Tuning a minibinder against a Clostridium protein kinase domain-containing protein

The binder covers a largely helical surface, rich in aromatic side chains, on a protein kinase domain-containing protein from Clostridium. The binder itself has 72 residues and three helices.

Target sequence: MNNSNSYYSYLYSLTNKEIEKKYKLLGEGISRKVYDLKNGLVLKLAKGQEGYYQNSVEYYVFSKANHKYLKYLCPILCFTPKLIIMKKARPLTKTVKDEYIDIKKIRSEKSALYDLKTLTRDFMLFYEDIISTSSWGELDHKNVLIDYGCTSEHGDLYYNWLFSFYYPFNIGASPSPPSPTPQR

Starting binder: MDKEIEEKFRKMVDEFKKLGITAEELKRYFKMFIDFFEVFVKDKNSPSFKKFMKEVSELMKKYLEEFKKEQK

Predicted structure:
Amino acid sequence: MNNSNSYYSYLYSLTNKEIEKKYKLLGEGISRKVYDLKNGLVLKLAKGQEGYYQNSVEYYVFSKANHKYLKYLCPILCFTPKLIIMKKARPLTKTVKDEYIDIKKIRSEKSALYDLKTLTRDFMLFYEDIISTSSWGELDHKNVLIDYGCTSEHGDLYYNWLFSFYYPFNIGASPSPPSPTPQR
Amino acid sequence: MDKEIEEKFRKMVDEFKKLGITAEELKRYFKMFIDFFEVFVKDKNSPSFKKFMKEVSELMKKYLEEFKKEQK
């Protein structure tokens, strides 16, 4: 248990430049970069406030999802708003060329479609991202979500409002969450 | 009651009304609010956090009742 704590503390102490020098970049999205830690884990590095947001939502989902839905989620081992440490899954895009997955083809549970729609609705996630092939990977011969921090339009409003309260109680956390966006 | 907390709740409720959020959806979002702070707050026993959660709970009750009344 605690020997992993010093390893994660080491990772959190690295600058972005040090991470880029030490580890191979596996992928890059709008808000985050993903690096191979070469030990069966990946590091998701936030690129700024949107990355802090997606890391925080992703960890919240993993922490509070109903236990029966955890089988669909790639496990998060450690979290700060800047860094997520997650188990390394093989991206589904290496074997599935369609832009979107068919949930019934990649999961065997009869309830899989209902479960993922329910999870998406309950956490106000962006369903189009949930069904994107790029959001899935293979871990231990099962397909799991590897990207579940992107929120729906209602989720954007809700989570930004929620984060605005979080800052006063955020002892030991990363830089402040994004402010609520006023209407332009 | 903290003026800033009340203002943020009023603004969010107004935005959700514009978006057509139902009272049931708002209730779920308020439950999520409580769950979120359970995950991310380290010292849940501090007097300031307990006061915060008490004030928030009062606002949630107030605005859920307001939402139900205005949606029929």

Binder helix 1 lies along target Leu157, Trp161 and Phe165. Helix 2 reaches from target Met124 and Tyr158 across to Tyr60, Phe79 and Tyr166, and helix 3 meets target Phe165 and Phe169. All structures and outcomes here are computed, not measured, with each effect drawn from a comparison of predicted complexes. Each design is made from and compared with the baseline, the best sequence so far.

1. F9Y+M12Q+Y29N+F40I ranks about level with the starting binder, which remains the baseline. Binder Tyr9 and Gln12 keep their predecessors' contacts around target Trp161. Asn29 lets go of target Met124, and Ile40 retains target Phe79 and Tyr166 but no longer reaches Ser56, Tyr59 or Tyr60. The contacts do not explain why these losses cost so little.

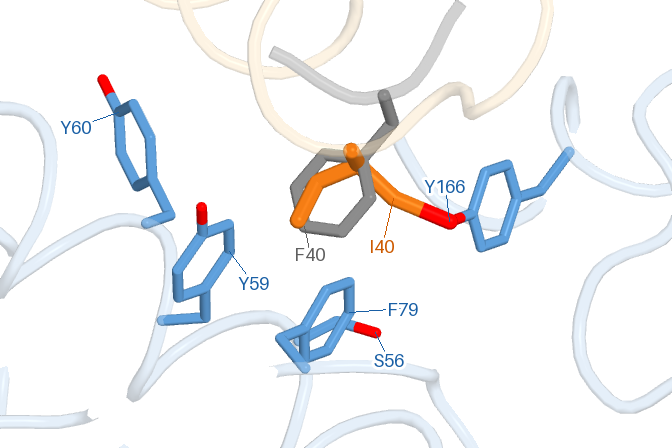
F40I beside target Ser56, Tyr59, Tyr60, Phe79 and Tyr166, with the old side chain gray, the new one orange and target residues blue. Each close-up shows one of several predicted models, with close polar atoms joined by dashes; a bond that most other predictions lack is treated as absent in the text.

2. I5V+F9Y+F37M+S48K is disfavored by the calculation. Binder Phe37 rests on target Phe165 and Tyr166, whereas Met37 only grazes Phe165. Val5 and Tyr9 keep the same partners, and Lys48 moves against target Phe169. The thinner packing at position 37 may be responsible in this setting, but no substitution is tested alone.

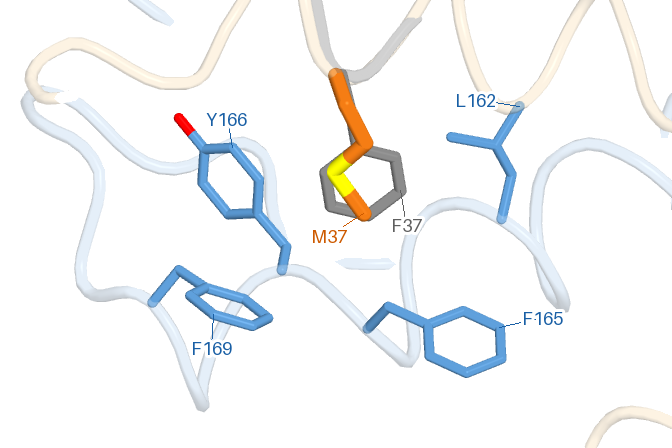
F37M with target Leu162, Phe165, Tyr166 and Phe169.

3. L19V+F33M+F40L+F49K ranks worse. The shorter binder Val19 draws back from target His154, and Leu40 gives up target Ser56 and Tyr60. Met33 stays on target Trp161 and Phe165 and adds Leu162, while Lys49 still meets target Phe169. Removing rings from an aromatic interface and placing a charge beside Phe169 are both plausible costs.

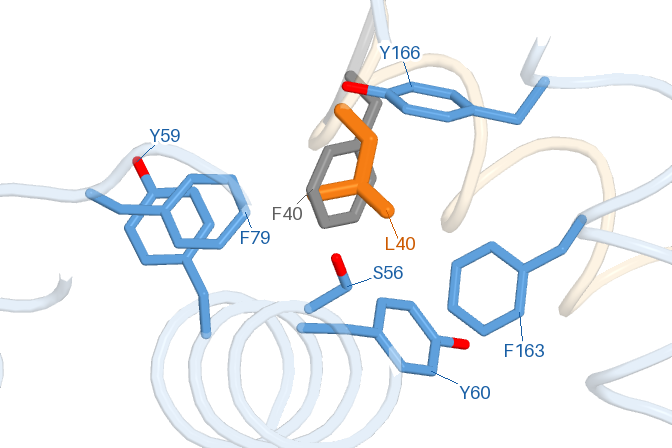
F40L among target Ser56, Tyr59, Tyr60, Phe79 and Tyr166.

4. F9P+F33L+F36Y+F52A ranks far worse. The calculation cannot place this binder reliably, so there are no new contacts to read. In the baseline, binder Phe9, Phe33 and Phe52 all lean on target Phe165, and Phe36 sits against target Tyr60, Leu162, Phe163 and Tyr166. Proline probably disturbs helix 1, while the smaller side chains may hollow out this cluster.

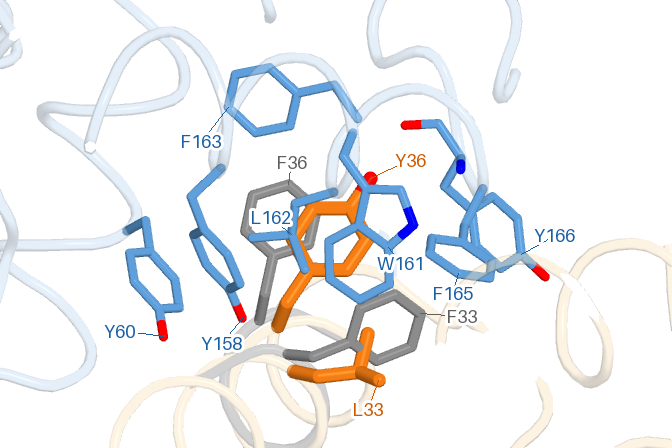
F36Y+F33L with target Tyr60, Trp161, Leu162, Phe165 and Tyr166.

5. E15D+F33I+F36Y is disfavored. Binder Asp15 stays on target Leu157, but Ile33 shifts from target Phe165 toward Tyr158 and Leu162, and Tyr36 loses target Tyr60. A new hydrogen bond from binder Tyr29 to target His154 does not rescue the design. Isoleucine may cover the surface less well than a flat ring, and the added hydroxyl at position 36 may be awkward to bury.

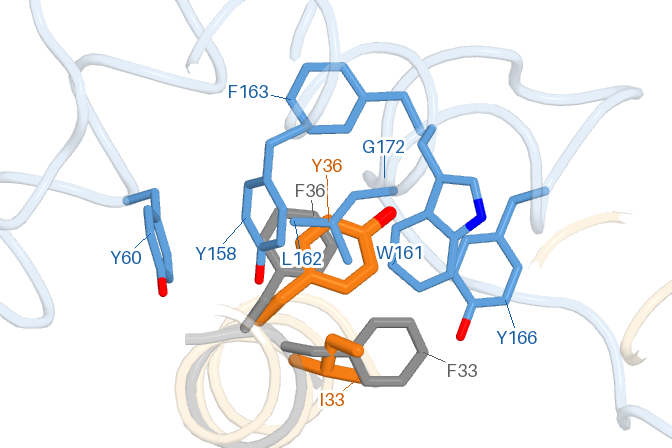
F36Y+F33I with target Tyr60, Tyr158, Trp161, Leu162 and Tyr166.

6. D35E leaves the ranking essentially unchanged and is not kept. Binder Asp35 touches target Tyr60 and Lys64, while Glu35 touches only Lys64. Both put a negative charge near the lysine, and the extra length appears to matter little.

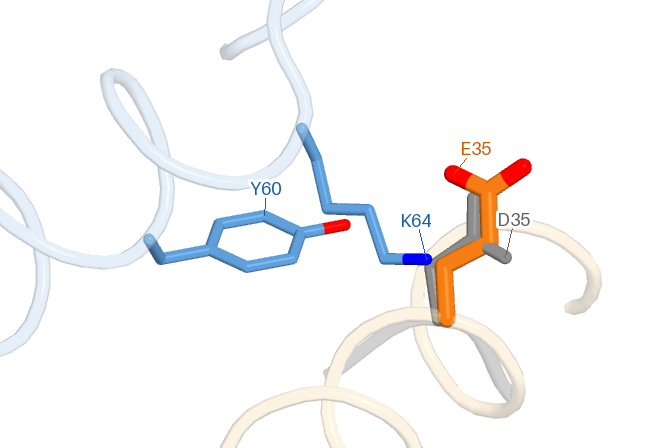
D35E beside target Tyr60 and Lys64.

7. F9L+Y29H+F33W+F36L is strongly disfavored by the calculation, which finds no trustworthy arrangement of the complex. Leucines replace binder rings that lie on target Trp161 and Phe165 (position 9) and around Leu162 and Phe163 (position 36), while tryptophan adds bulk at position 33. A mix of gaps and crowding is a reasonable guess, though it cannot be checked against contacts.

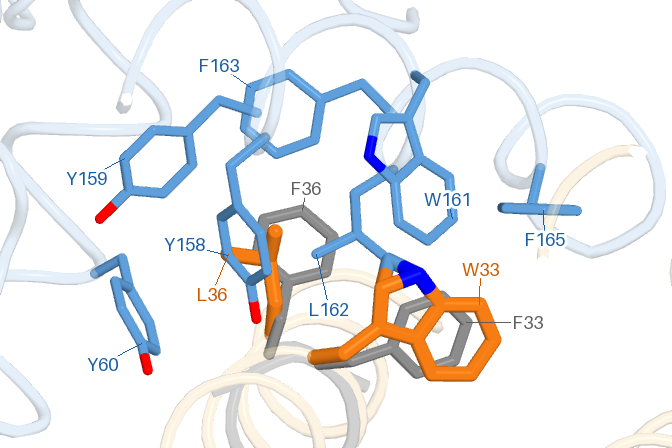
F33W+F36L with target Tyr60, Tyr158, Trp161, Leu162 and Phe165.

8. L19V+D35E+F40L ranks better and becomes the baseline. The substituted residues actually touch less: binder Val19 only brushes target His154, Glu35 keeps just Lys64, and Leu40 just Phe79. Elsewhere, binder Arg28 escapes the like charge of target Arg121 and hydrogen-bonds to the backbone of target Asp122, while binder Tyr29 bonds to target His154. The gain may come from this resettling. Since L19V and F40L also appear in design 3, suspicion for that loss shifts toward F33M or F49K.

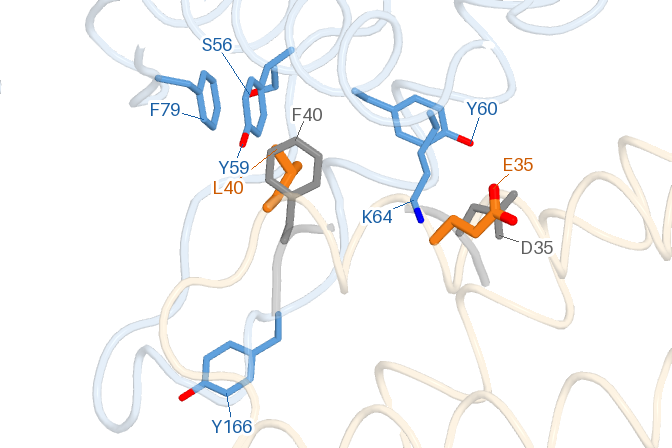
F40L+D35E with target Tyr59, Tyr60, Lys64, Phe79 and Tyr166.

9. M32L+F33Y+E35S ranks far worse than the new baseline. Binder Leu32 loses the contact that Met32 makes with target Met124. Tyr33 gains a hydrogen bond to the backbone of target Tyr158 but leaves Trp161 and Phe165, and binder Lys8 loses its backbone bond to Trp161. Ser35 remains on target Lys64. The new polar bond seems a poor exchange for nonpolar packing, although the blame cannot be divided.

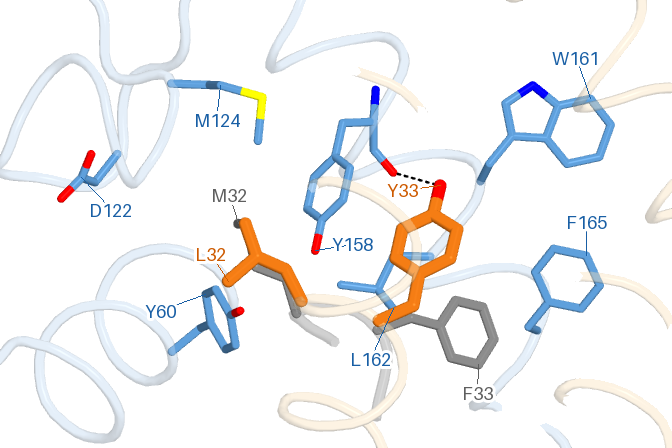
F33Y+M32L with target Tyr60, Met124, Tyr158, Trp161 and Phe165.

10. F37M+V39L+K42P+S48E is favored by the calculation, and all four substitutions are carried forward. Binder Met37 keeps target Leu162 and Phe165 and extends to Tyr166 and Phe169. Leu39 has the same partners as Val39, Pro42 brings the loop onto target Asn170, and Glu48 settles against Phe169. Binder Val41 also gains target Tyr166. Broader coverage of this end of the site probably helps. Methionine at position 37 packs much less in design 2, so its fit appears to depend on its neighbors.

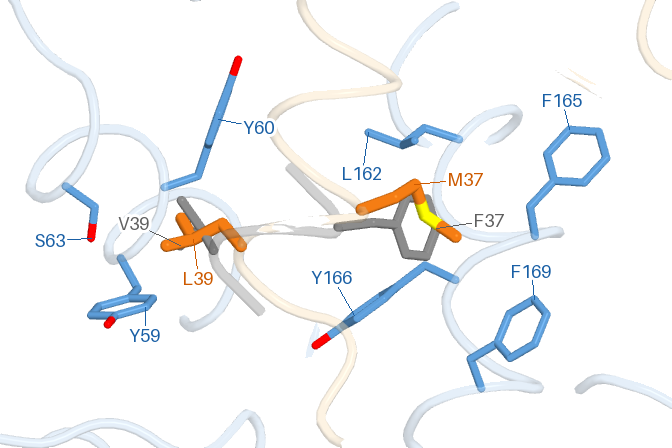
V39L+F37M with target Tyr59, Tyr60, Ser63, Leu162, Tyr166 and Phe169.

11. M12G ranks better and joins the baseline. Binder Met12 lies on target Leu157 and Trp161, whereas glycine hardly reaches the target. In its place, binder Phe16 gains Trp161 and Val19 gains Leu157, although binder Ile5 and Tyr29 lose some packing. Glycine usually destabilizes a helix, but here removing the side chain may let its neighbors fit the target more closely.

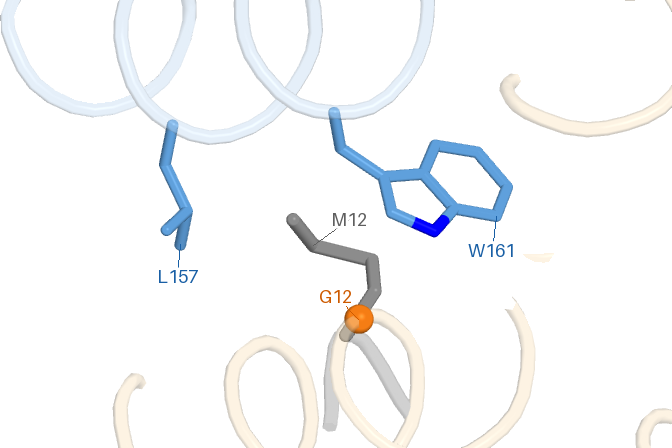
M12G beside target Leu157 and Trp161.

12. E35V is neither favored nor disfavored, so Glu35 stays. The binder trades a hydrogen bond to target Tyr60 for a valine contact with target Lys64. Together with design 6, this suggests that position 35 depends on neither a particular length nor a negative charge.

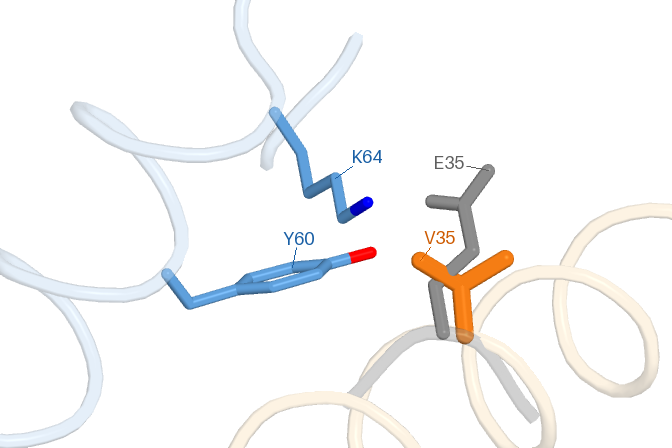
E35V beside target Tyr60 and Lys64.

13. K8Q+F9Y+Y29M+F49L ranks worse. Binder Gln8 still hydrogen-bonds to target Ser164, though no longer to its backbone, and Tyr9, Met29 and Leu49 keep their predecessors' partners. The contacts offer little explanation. Losing the rings at positions 29 and 49 might loosen the fit against target Tyr158 and Phe169.

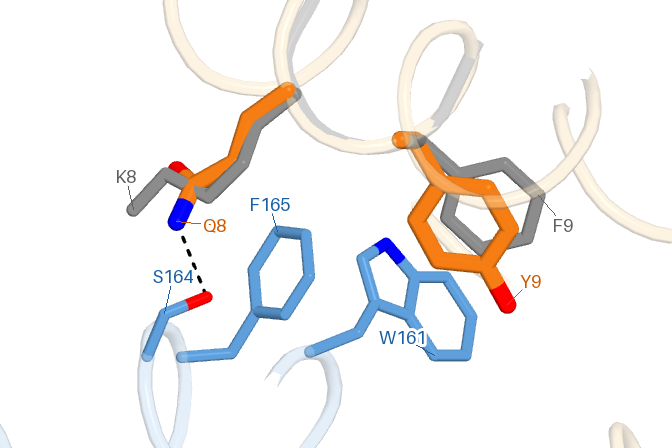
K8Q+F9Y with target Trp161, Ser164 and Phe165.

14. The calculation disfavors E15D+R28E+F33L+F36I. Binder Glu28 loses the bond that arginine donates to the backbone of target Asp122, a role a carboxylate cannot fill. Ile36 picks up target Tyr159 but gives up Phe163 and Tyr166, while Asp15 and Leu33 hold the existing contacts. Positions 28 and 36 are thus the likelier causes, though neither is isolated.

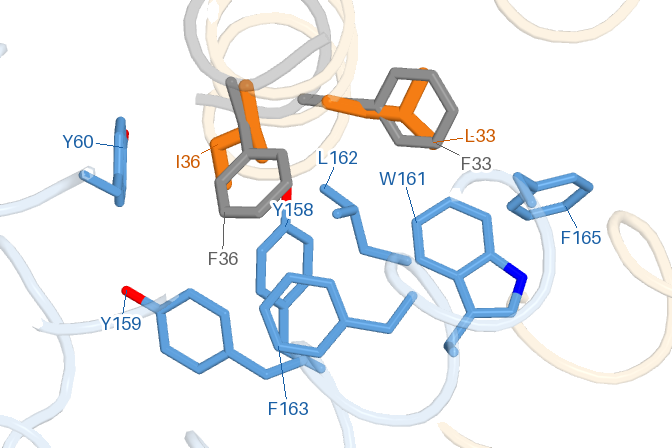
F36I+F33L with target Tyr60, Tyr159, Trp161, Leu162 and Phe163.

15. F16V ranks worse. Binder Phe16 spans target Leu157, Tyr158 and Trp161, but valine only skims His154 and Leu157. Binder Val19 also leaves Leu157, and a new contact between binder Val13 and target Trp161 is not enough to compensate. As a lone substitution, this is direct evidence that the calculation prefers phenylalanine here, probably for its reach and broad face.

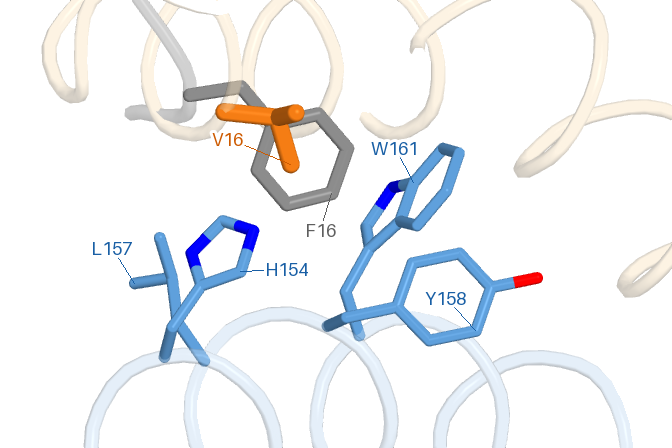
F16V with target His154, Leu157, Tyr158 and Trp161.

16. I21V+E35D+L40F, which restores two starting residues, is disfavored. Binder position 21 stays at the fringe near target His154, and Asp35 replaces the hydrogen bond to target Tyr60 with packing on Tyr60 and Lys64. Phe40 covers the same residues as Leu40 and adds a backbone bond to target Tyr166, yet binder Met37 comes off target Leu162 and Phe169. The larger ring may be displacing its neighbor.

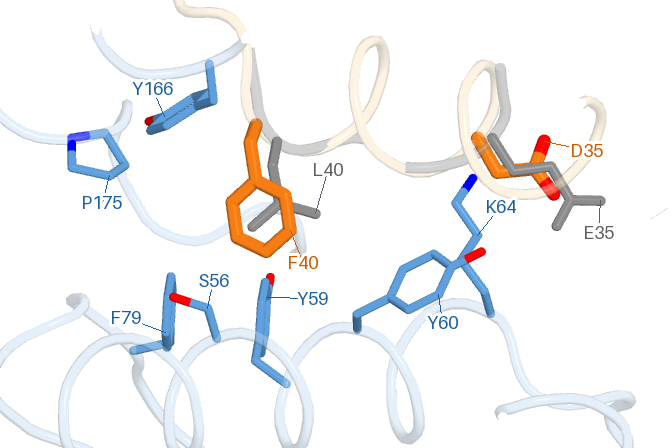
L40F+E35D with target Ser56, Tyr59, Tyr60, Lys64, Phe79 and Tyr166.

17. M32F+L39Q+E48P ranks far worse. Binder Phe32 keeps target Tyr60 and Tyr158 but loses Met124, as Leu32 does in design 9. The polar Gln39 makes only glancing contacts where leucine rests on target Tyr59, Tyr60 and Ser63, and binder Glu35 loses its bond to Tyr60. Pro48 remains marginal to the interface but could strain helix 3. Any of the three may contribute.

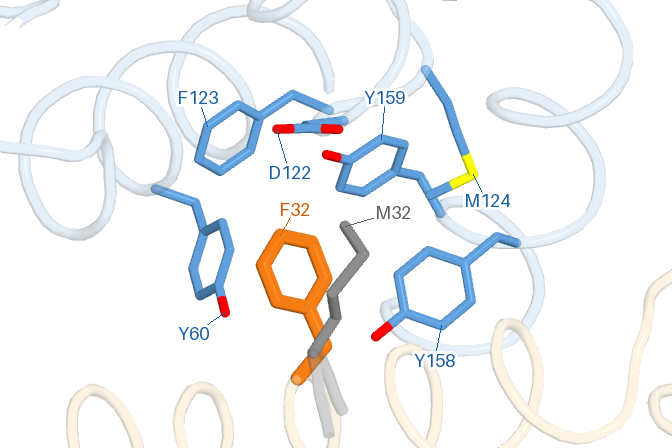
M32F with target Tyr60, Phe123, Met124 and Tyr158.

18. E48M ranks about the same, and the baseline stands. Binder Met48 rests on target Phe169, which Glu48 only brushes in the current baseline. Binder Phe49 and Phe52 already attend to that ring, which may be why further packing adds little.

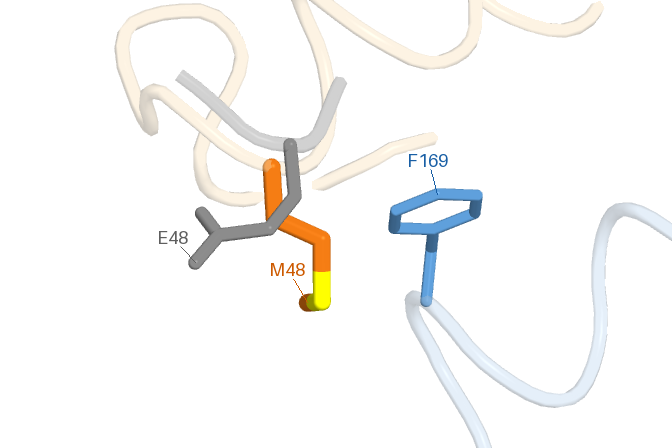
E48M beside target Phe169.

The best design overall is design 11, which carries M12G+L19V+D35E+F37M+V39L+F40L+K42P+S48E. It ranks far better than the starting binder, and its interface is predicted with confidence.

Final binder: MDKEIEEKFRKGVDEFKKVGITAEELKRYFKMFIEFMELLVPDKNSPEFKKFMKEVSELMKKYLEEFKKEQK

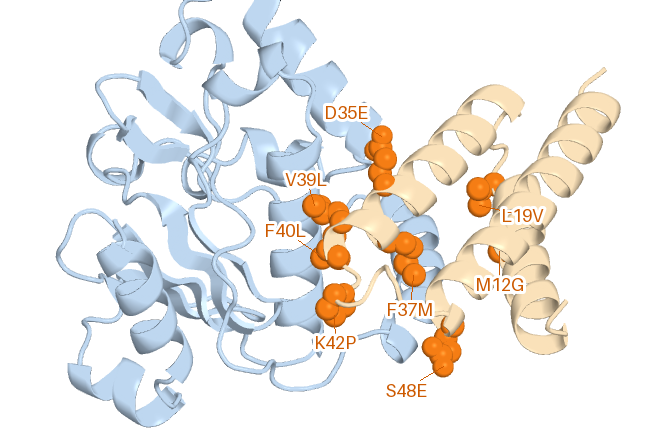
The final complex, with the target pale blue, the binder pale orange and side chains that differ from the start as orange spheres.

The predictions favor a binder that meets this aromatic surface with rings of its own. Binder Phe16 covers target Leu157, Tyr158 and Trp161. Binder Phe9 and Phe33 share target Trp161 and Phe165, Phe36 bridges target Tyr60 and the patch around Leu162, and Phe49 and Phe52 hold target Phe169. Of these, only Phe16 is tested alone, but every design that alters Phe33 or Phe36 ranks worse.

Around that core, the favored combination is flexible or aliphatic: binder Met32 against target Met124, Met37 against Tyr166 and Phe169, and Leu39 and Leu40 against Tyr59 and Tyr60, with Pro42 in the loop beside target Asn170. Glycine is preferred to methionine at binder position 12. Binder Lys8 and Arg28 supply hydrogen bonds to the target backbone, while positions 35 and 48 accept either an acidic or a nonpolar side chain.

The predictions argue against shrinking binder Phe16. On the less direct evidence of combined substitutions, they also argue against replacing Met32, Phe33 or Phe36, reversing the charge at position 28, putting polar side chains at 39 or 49, and introducing proline into a helix.